Engineer: The target is a bacterial SnoaL-like domain-containing protein: MALDPQAIERMSADYTEAWNSGDPAKVASFYAPDAGIVINKGDPHMGTAAMQAMVAGFYAAVPDLELTCDGVLVAGDHAVFQWTFTGHDTETKNPLRVSGWEEWDLGPDLKVKASRGWFDAEDYARQIAGE

The starting nanobody, numbered sequentially along its chain, is: EVQLVESGGGLVQPGRSLTLSCAASGFTFEDARMGWYRQAPGKQRELVAAILVYYTIIADSVKGRFTISRDNAKNSIYLQMNSLRPEDTALYYCAAYEYDDDEVYEYWGQGTQVTVSS

A model of the two together, with the target as the first chain:
Amino acid sequence: MALDPQAIERMSADYTEAWNSGDPAKVASFYAPDAGIVINKGDPHMGTAAMQAMVAGFYAAVPDLELTCDGVLVAGDHAVFQWTFTGHDTETKNPLRVSGWEEWDLGPDLKVKASRGWFDAEDYARQIAGE
Amino acid sequence: EVQLVESGGGLVQPGRSLTLSCAASGFTFEDARMGWYRQAPGKQRELVAAILVYYTIIADSVKGRFTISRDNAKNSIYLQMNSLRPEDTALYYCAAYEYDDDEVYEYWGQGTQVTVSS
């Protein structure tokens, strides 16, 4: 099922703005109600409540988080959303700049049906520590 | 109504092991950034270990000796302390960070004493 790549690009920009709003519910609204995300091959965050908790966790860790969309790659109803976030760690106050992606399976309504996220967790940990 | 309750401290000989526990309530525990801190007399409080869903952070001074883990079913984090040394003597605190209403709130337990002595 092929979706309009320009609509996916607009949705990706809106998703980026939702992250920058500081409102976990706005971010979760981009996902279908029974959808989820797997980050770094970890345990899945399934459903709206778990999604909001995941997002709130990032905000607690990085209170001044700013997300940038670096690009979107579209293949039919499948997309890769490329991102960078910046901010400072809430504990160490060290600056952060972390890049990664979310791989999306999309429905015809452009809701995310499944997401697989990835970023270099060891690099993130080194930045938290100031290394 | 947020509560963090540490347990497992005590007096131990050098080279021995202890496990600290921190039971959490009153906030959404899953995916919360949590950690262990310690404060020795006359020193500033320092990070020992922190846990995120995706990675753990261990202070250089305890790398290879301490590990942190999480049990979401028990709303708890743990600090496994192996090969304890006299310089590990400190009051150990559990901390958690919660995001609510565009603010980050910081919560602390009362601490549990670890004393490493002959």

Analyst: All structures and changes in binding here are predictions, not measurements.

Engineer: If R33G/Y54R were the only difference from the starting design, would binding remain the same?

Analyst: No, it is predicted to decrease, so the start remains our reference. The binder's Arg33, in CDR1, forms salt bridges with target Asp89 and Glu91, while Tyr54, in CDR2, rests against target Ile39, Phe58 and Phe119. The variant has no reliable pose, and neither substitution can be blamed alone.

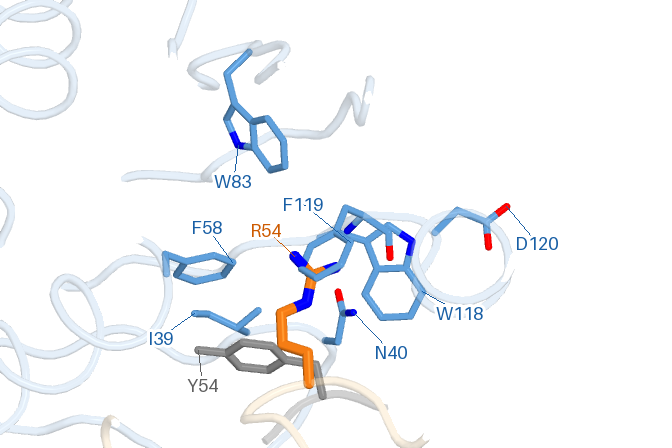
Y54R overlaid on the reference pose, with the old side chain gray, the new one orange and target residues, including Ile39, Phe58 and Phe119, blue. Dashes in these pictures mark polar contacts in a single prediction; the description keeps to bonds found in a majority of the models.

Engineer: In what direction, if any, would Y99F move binding?

Analyst: Downward, in the prediction. Tyr99, in CDR3, hydrogen-bonds to the backbone of target Gly22 and lies against Pro24, Ala56, Tyr59 and Ala60. Phenylalanine keeps the ring, yet the variant cannot be placed confidently, suggesting that the hydroxyl matters.

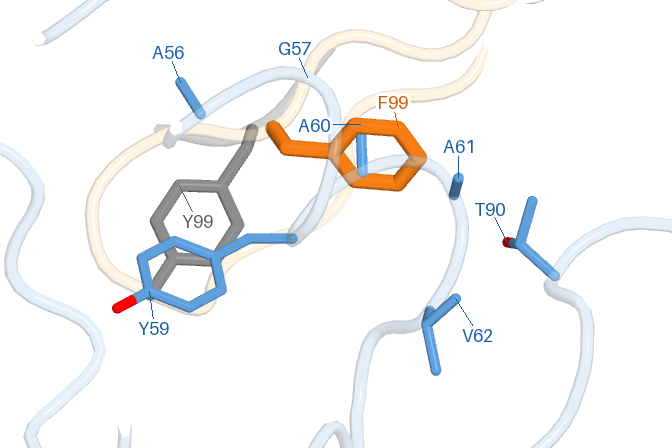
Y99F overlaid on the reference pose, near target Ala56, Tyr59 and Ala60.

Engineer: Would D102T likely compromise the binder's hold?

Analyst: Yes, the predicted hold weakens. Asp102, in CDR3, only grazes target Ser21 and Gly22, and the threonine variant's placement is uncertain. Such faint contacts do not explain the loss.

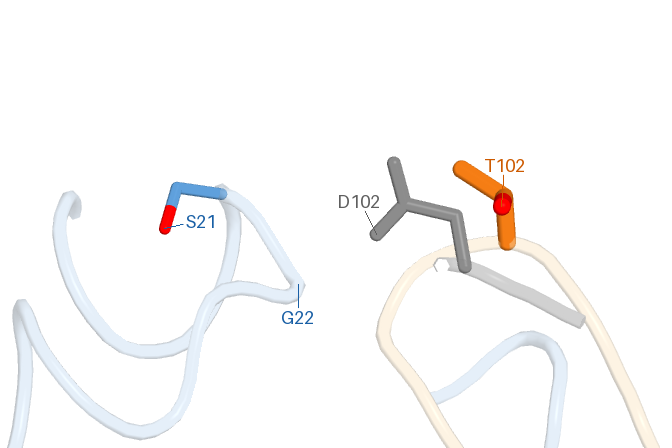
D102T overlaid on the reference pose, beside target Ser21 and Gly22.

Engineer: With Y55G alone, would binding stay the same?

Analyst: No, it is expected to fall. Tyr55, in CDR2, leans on the target's helical Ala121 and Ala125. Glycine gives no dependable pose, perhaps because that nonpolar patch loses its cover.

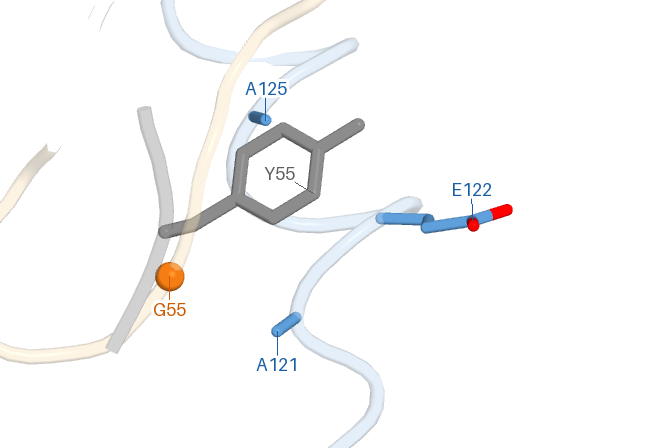
Y55G with target Ala121, Glu122 and Ala125.

Engineer: Which way, if any, would D102K move binding?

Analyst: Sharply upward in the prediction, making this the reference. Where aspartate hardly reaches the target, Lys102 hydrogen-bonds to the backbone of target Ser21. Binder Arg33 also gains contact with target Thr90, while binder Tyr97 loses its packing against Glu91. Since threonine fares worse, removing the negative charge seems insufficient; lysine's reach and amino group probably help.

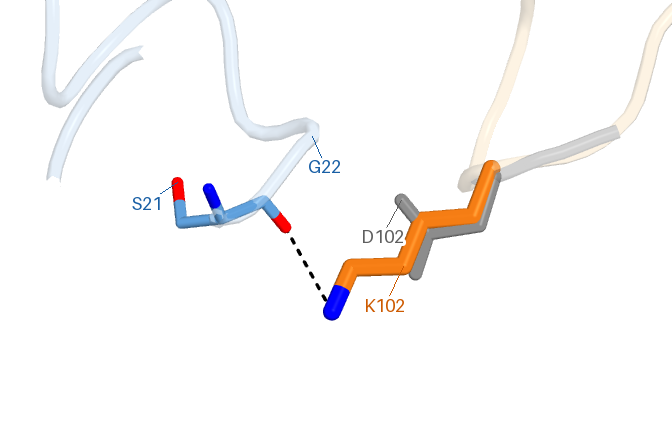
D102K with target Ser21 and Gly22.

Engineer: Is R33N/E98D likely to loosen the hold?

Analyst: Yes, the predicted loss is large, with no trustworthy pose. In the reference, Arg33 pairs with target Asp89 and touches Ala61 and Thr90, whereas Glu98, in CDR3, merely brushes target Ala60. Losing the salt bridge is a plausible cause, though the substitutions are not separated.

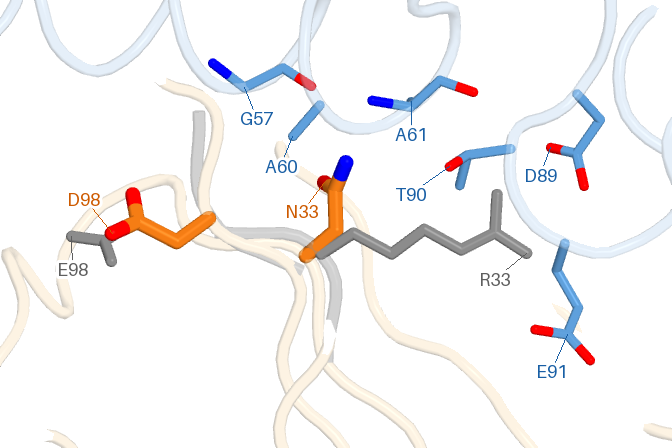
R33N/E98D overlaid on the reference pose, near target Ala60, Ala61, Asp89 and Thr90.

Engineer: If Y99L were the only change, would binding hold steady?

Analyst: No, computed binding drops steeply, and no clear pose emerges. Leucine is hydrophobic, but its side chain cannot reproduce tyrosine's hydrogen bond to target Gly22, and it probably fits less well against Pro24, Ala56, Tyr59 and Ala60.

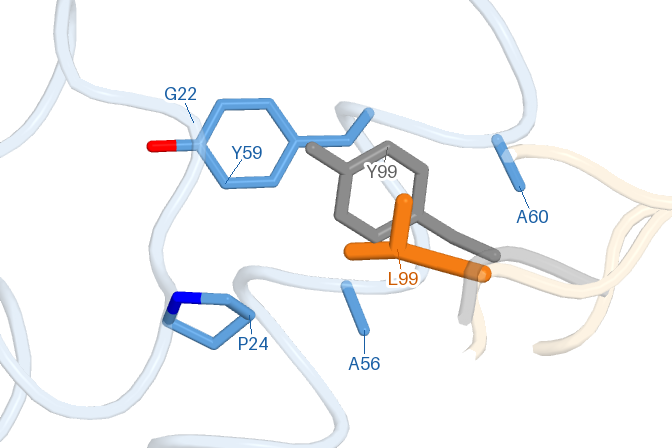
Y99L with target Gly22, Pro24, Ala56, Tyr59 and Ala60.

Engineer: In what direction, if any, would Y54G shift binding?

Analyst: Strongly upward, as modelled, and it joins D102K in the reference. The ring's contacts with target Ile39, Phe58 and Phe119 give way to a hydrogen bond from the Gly54 backbone to target Asn40. Binder Val53 now meets target Met54 and Gly57, and binder Glu30 meets target Ala53. Removing bulk may let CDR2 settle closer.

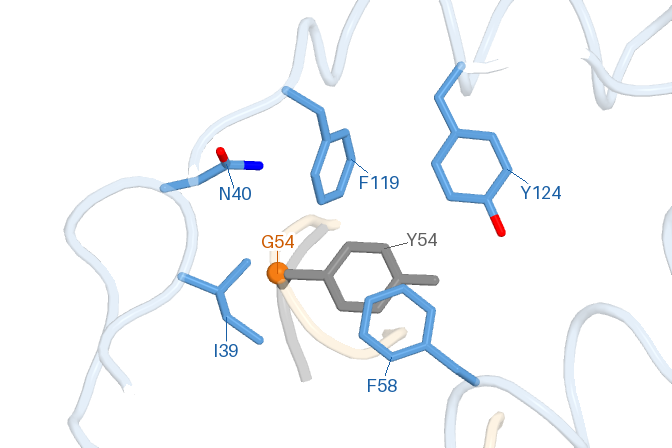
Y54G with target Ile39, Asn40, Phe58 and Phe119.

Engineer: Would Y97M/Y99K likely compromise the hold?

Analyst: Yes, severely, by the prediction. In CDR3, Tyr97 lies against target Thr90 and Glu91, and Tyr99 bonds to target Gly22 while covering the nearby helical surface. Without both rings, the pose is unresolved. That fits the sensitivity of position 99, but leaves Tyr97's own importance open.

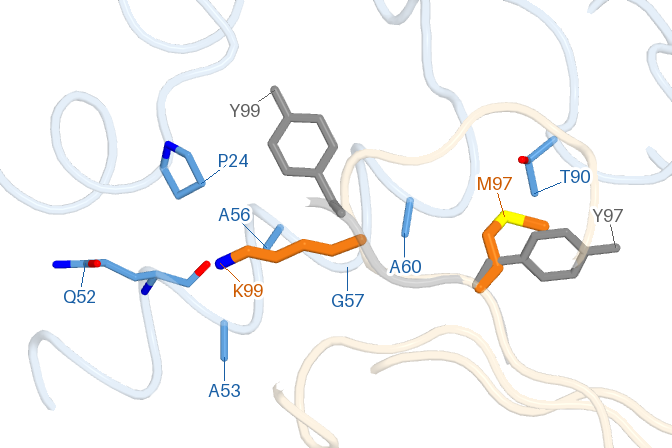
Y97M/Y99K overlaid on the reference pose, near target Pro24, Ala56, Ala60 and Thr90.

Engineer: With Y97R/Y99H instead, would binding match the reference?

Analyst: No, it is predicted to be far weaker, again without a reliable pose. Arginine could in principle pair with target Glu91, and histidine is aromatic, but together they apparently cannot replace the tyrosines. Histidine may be too short to reach target Gly22.

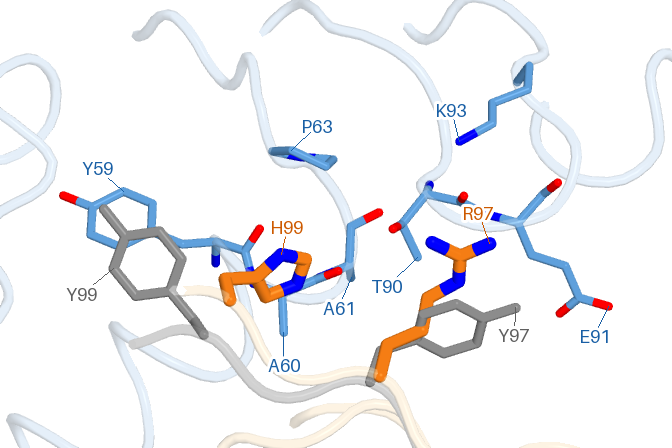
Y97R/Y99H overlaid on the reference pose, near target Tyr59, Ala60, Thr90 and Glu91.

Engineer: Where, if anywhere, would G54E take binding?

Analyst: Downward, in the model. Glu54 hydrogen-bonds to target His45, but glycine's backbone bond to Asn40 disappears. Binder Asp31 loses its contact with target Ala53 and its bond to the Met54 backbone, and binder Arg33 leaves target Ala61. A side chain here seems to disturb the close fit.

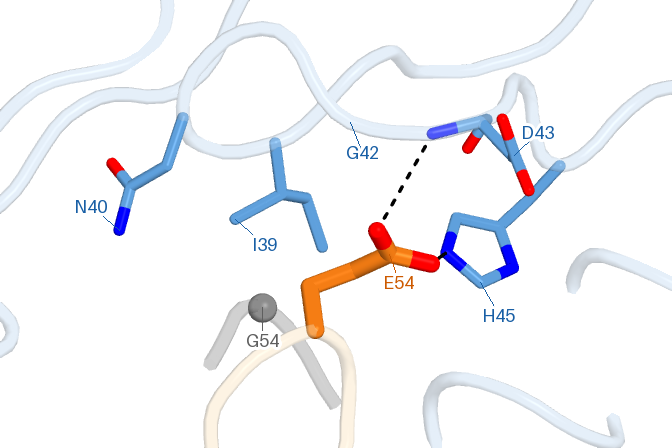
G54E with target Ile39, Asn40, Asp43 and His45.

Engineer: Would D31I be likely to weaken the hold?

Analyst: Yes, a weaker hold is expected. Asp31, in CDR1, hydrogen-bonds to target His45 and the Met54 backbone, besides touching Ala53 and Met54. Isoleucine offers only packing against target Ala53 and Ala56, which apparently does not repay the lost bonds.

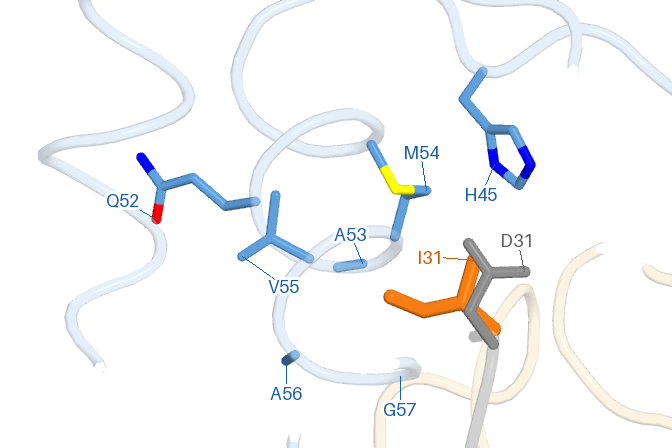
D31I with target His45, Ala53, Met54 and Ala56.

Engineer: If L52G/D100V were the only difference, would binding remain the same?

Analyst: No, it is predicted to increase, and both substitutions enter the reference. Leu52, in CDR2, only skims target Ala61, Tyr124 and Ile128. Gly52 makes no lasting contact, nor does either residue at CDR3 position 100. Binder Glu30 and Asp31 even lose contact with target Ala53, and Asp31 loses its bond to the Met54 backbone. The contacts do not account for the gain.

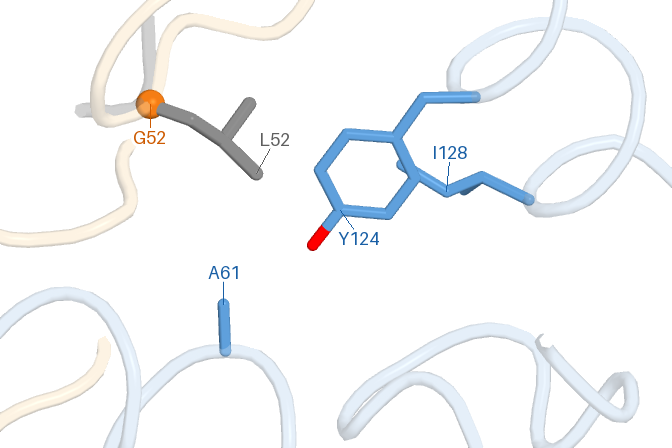
L52G with target Ala61, Tyr124 and Ile128.

Engineer: Which way, if any, would F29I/E30D move binding?

Analyst: Upward, as computed, so this CDR1 pair is carried forward. Position 29 has no stable target contact either way, but Asp30 rests on target Ala53, which Glu30 only grazes. Binder Asp31 regains its bond to the target's Met54 backbone, and binder Val53 and Lys102 gain packing against Met54 and Gly22, respectively. Framework Tyr37 loses its hydrogen bond to target Glu91. The loop may sit better, though neither substitution earns the credit alone.

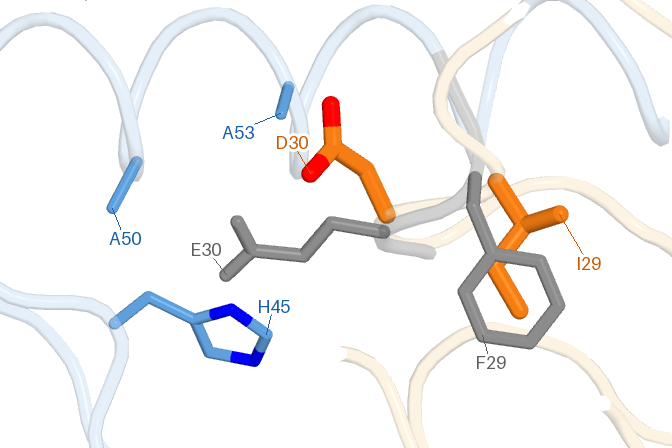
F29I/E30D with target His45, Ala50 and Ala53.

Engineer: Would V53H likely compromise the hold?

Analyst: Yes, the modelled hold weakens. Val53, in CDR2, nestles against target Met54, Gly57 and Phe58. Histidine keeps those contacts and adds target His45, but binder Asp31, while gaining target Ala53, loses its interactions with His45 and Met54. The larger ring may displace it.

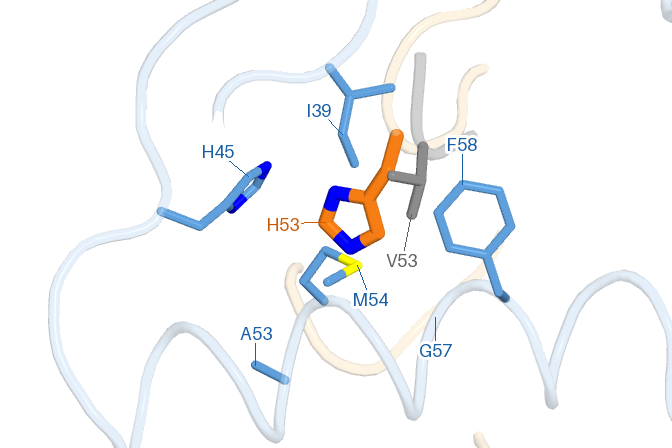
V53H with target His45, Met54, Gly57 and Phe58.

Engineer: Would V53T alone leave binding unchanged?

Analyst: No, predicted binding falls greatly, and the pose becomes uncertain. Threonine has nearly valine's shape but swaps a methyl for a hydroxyl, which is probably costly to bury against target Met54 and Phe58.

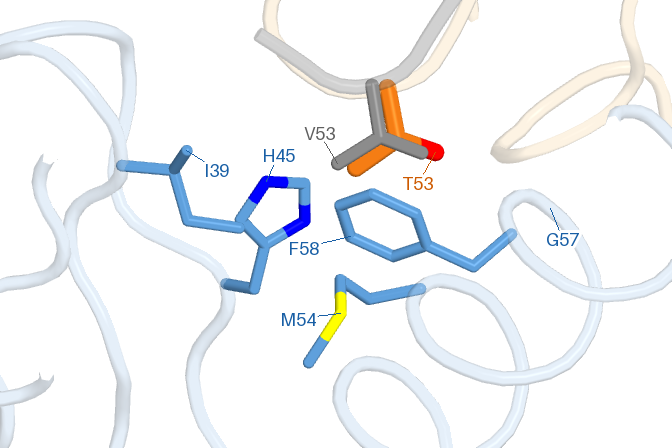
V53T overlaid on the reference pose, near target Met54, Gly57 and Phe58.

Engineer: In what direction, if any, would R33S move binding?

Analyst: Far downward in the prediction, with no convincing pose. Arg33 bridges to target Asp89 and Glu91 and touches Ala61. Serine has neither the charge nor the reach, and as a lone substitution it points directly to arginine's importance.

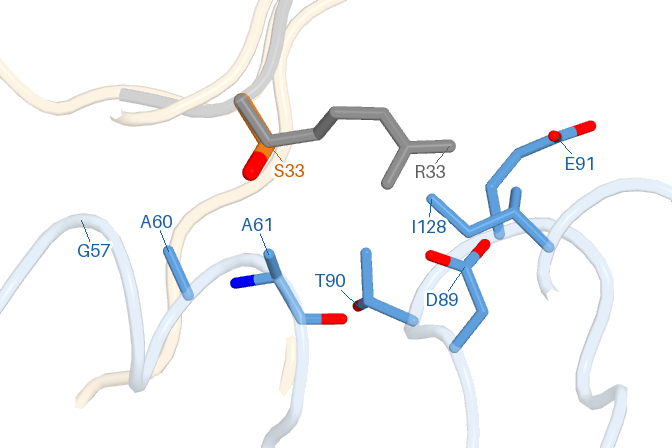
R33S overlaid on the reference pose, near target Ala61, Asp89 and Glu91.

Engineer: Is V53Y likely to loosen the hold?

Analyst: Yes, a large loss is predicted. Tyrosine keeps valine's contacts with target Met54 and Phe58, loses Gly57, reaches Ile39 and hydrogen-bonds to His45. Meanwhile, binder Asp30 leaves target Ala53, Asp31 loses its bond to the target's Met54 backbone, and Arg33 loses its salt bridge to target Glu91. The extra bulk seems to unseat CDR1.

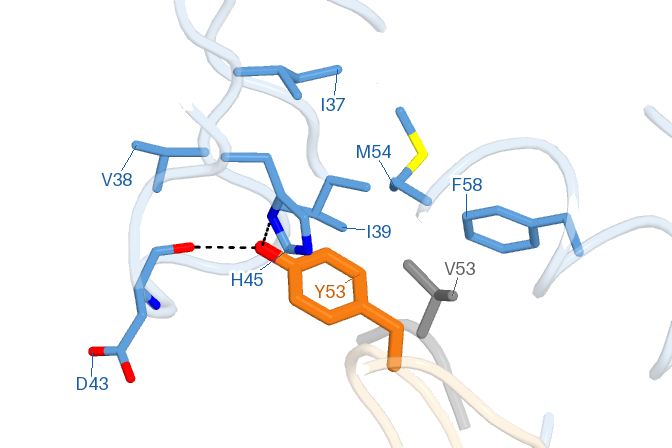
V53Y with target Ile39, His45, Met54 and Phe58.

Engineer: Which design ranks best overall?

Analyst: The one carrying F29I/E30D/L52G/Y54G/D100V/D102K, with a confidently modelled interface and far better predicted binding than the start: EVQLVESGGGLVQPGRSLTLSCAASGFTIDDARMGWYRQAPGKQRELVAAIGVGYTIIADSVKGRFTISRDNAKNSIYLQMNSLRPEDTALYYCAAYEYVDKEVYEYWGQGTQVTVSS

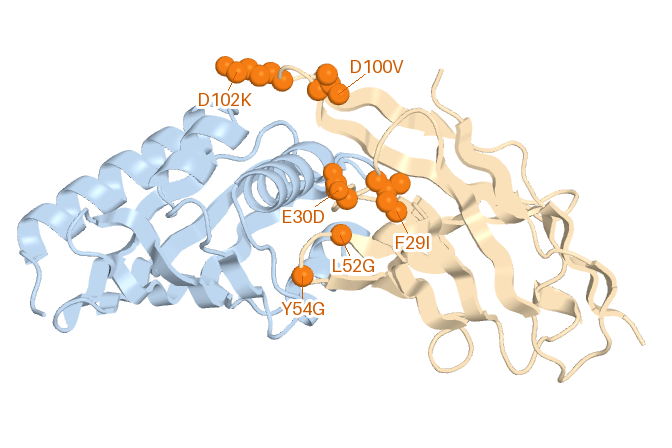
The whole final complex, with the target pale blue, the binder pale orange and side chains that differ from the start as orange spheres.

Engineer: What does this target want from a binder?

Analyst: The predictions favor arginine at binder position 33 for target Asp89 and Glu91, and aspartate at 31 for His45 and the Met54 backbone. In CDR2, they favor a small nonpolar valine at 53 against target Met54 and Phe58, glycine at 54 beside Asn40, and tyrosine at 55, which ends up against Tyr124 and Ile128. In CDR3, they favor tyrosine at 99, with both ring and hydroxyl, and lysine at 102, reaching the target's backbone at Gly22 and Ser21, respectively. L52G/D100V and F29I/E30D are supported only as pairs.

They argue against bulky or polar side chains at binder position 53, large ones at 54, and replacing Asp31, Arg33 or Tyr99. An added contact tends not to improve predicted binding when it costs neighboring residues their hydrogen bonds or salt bridges.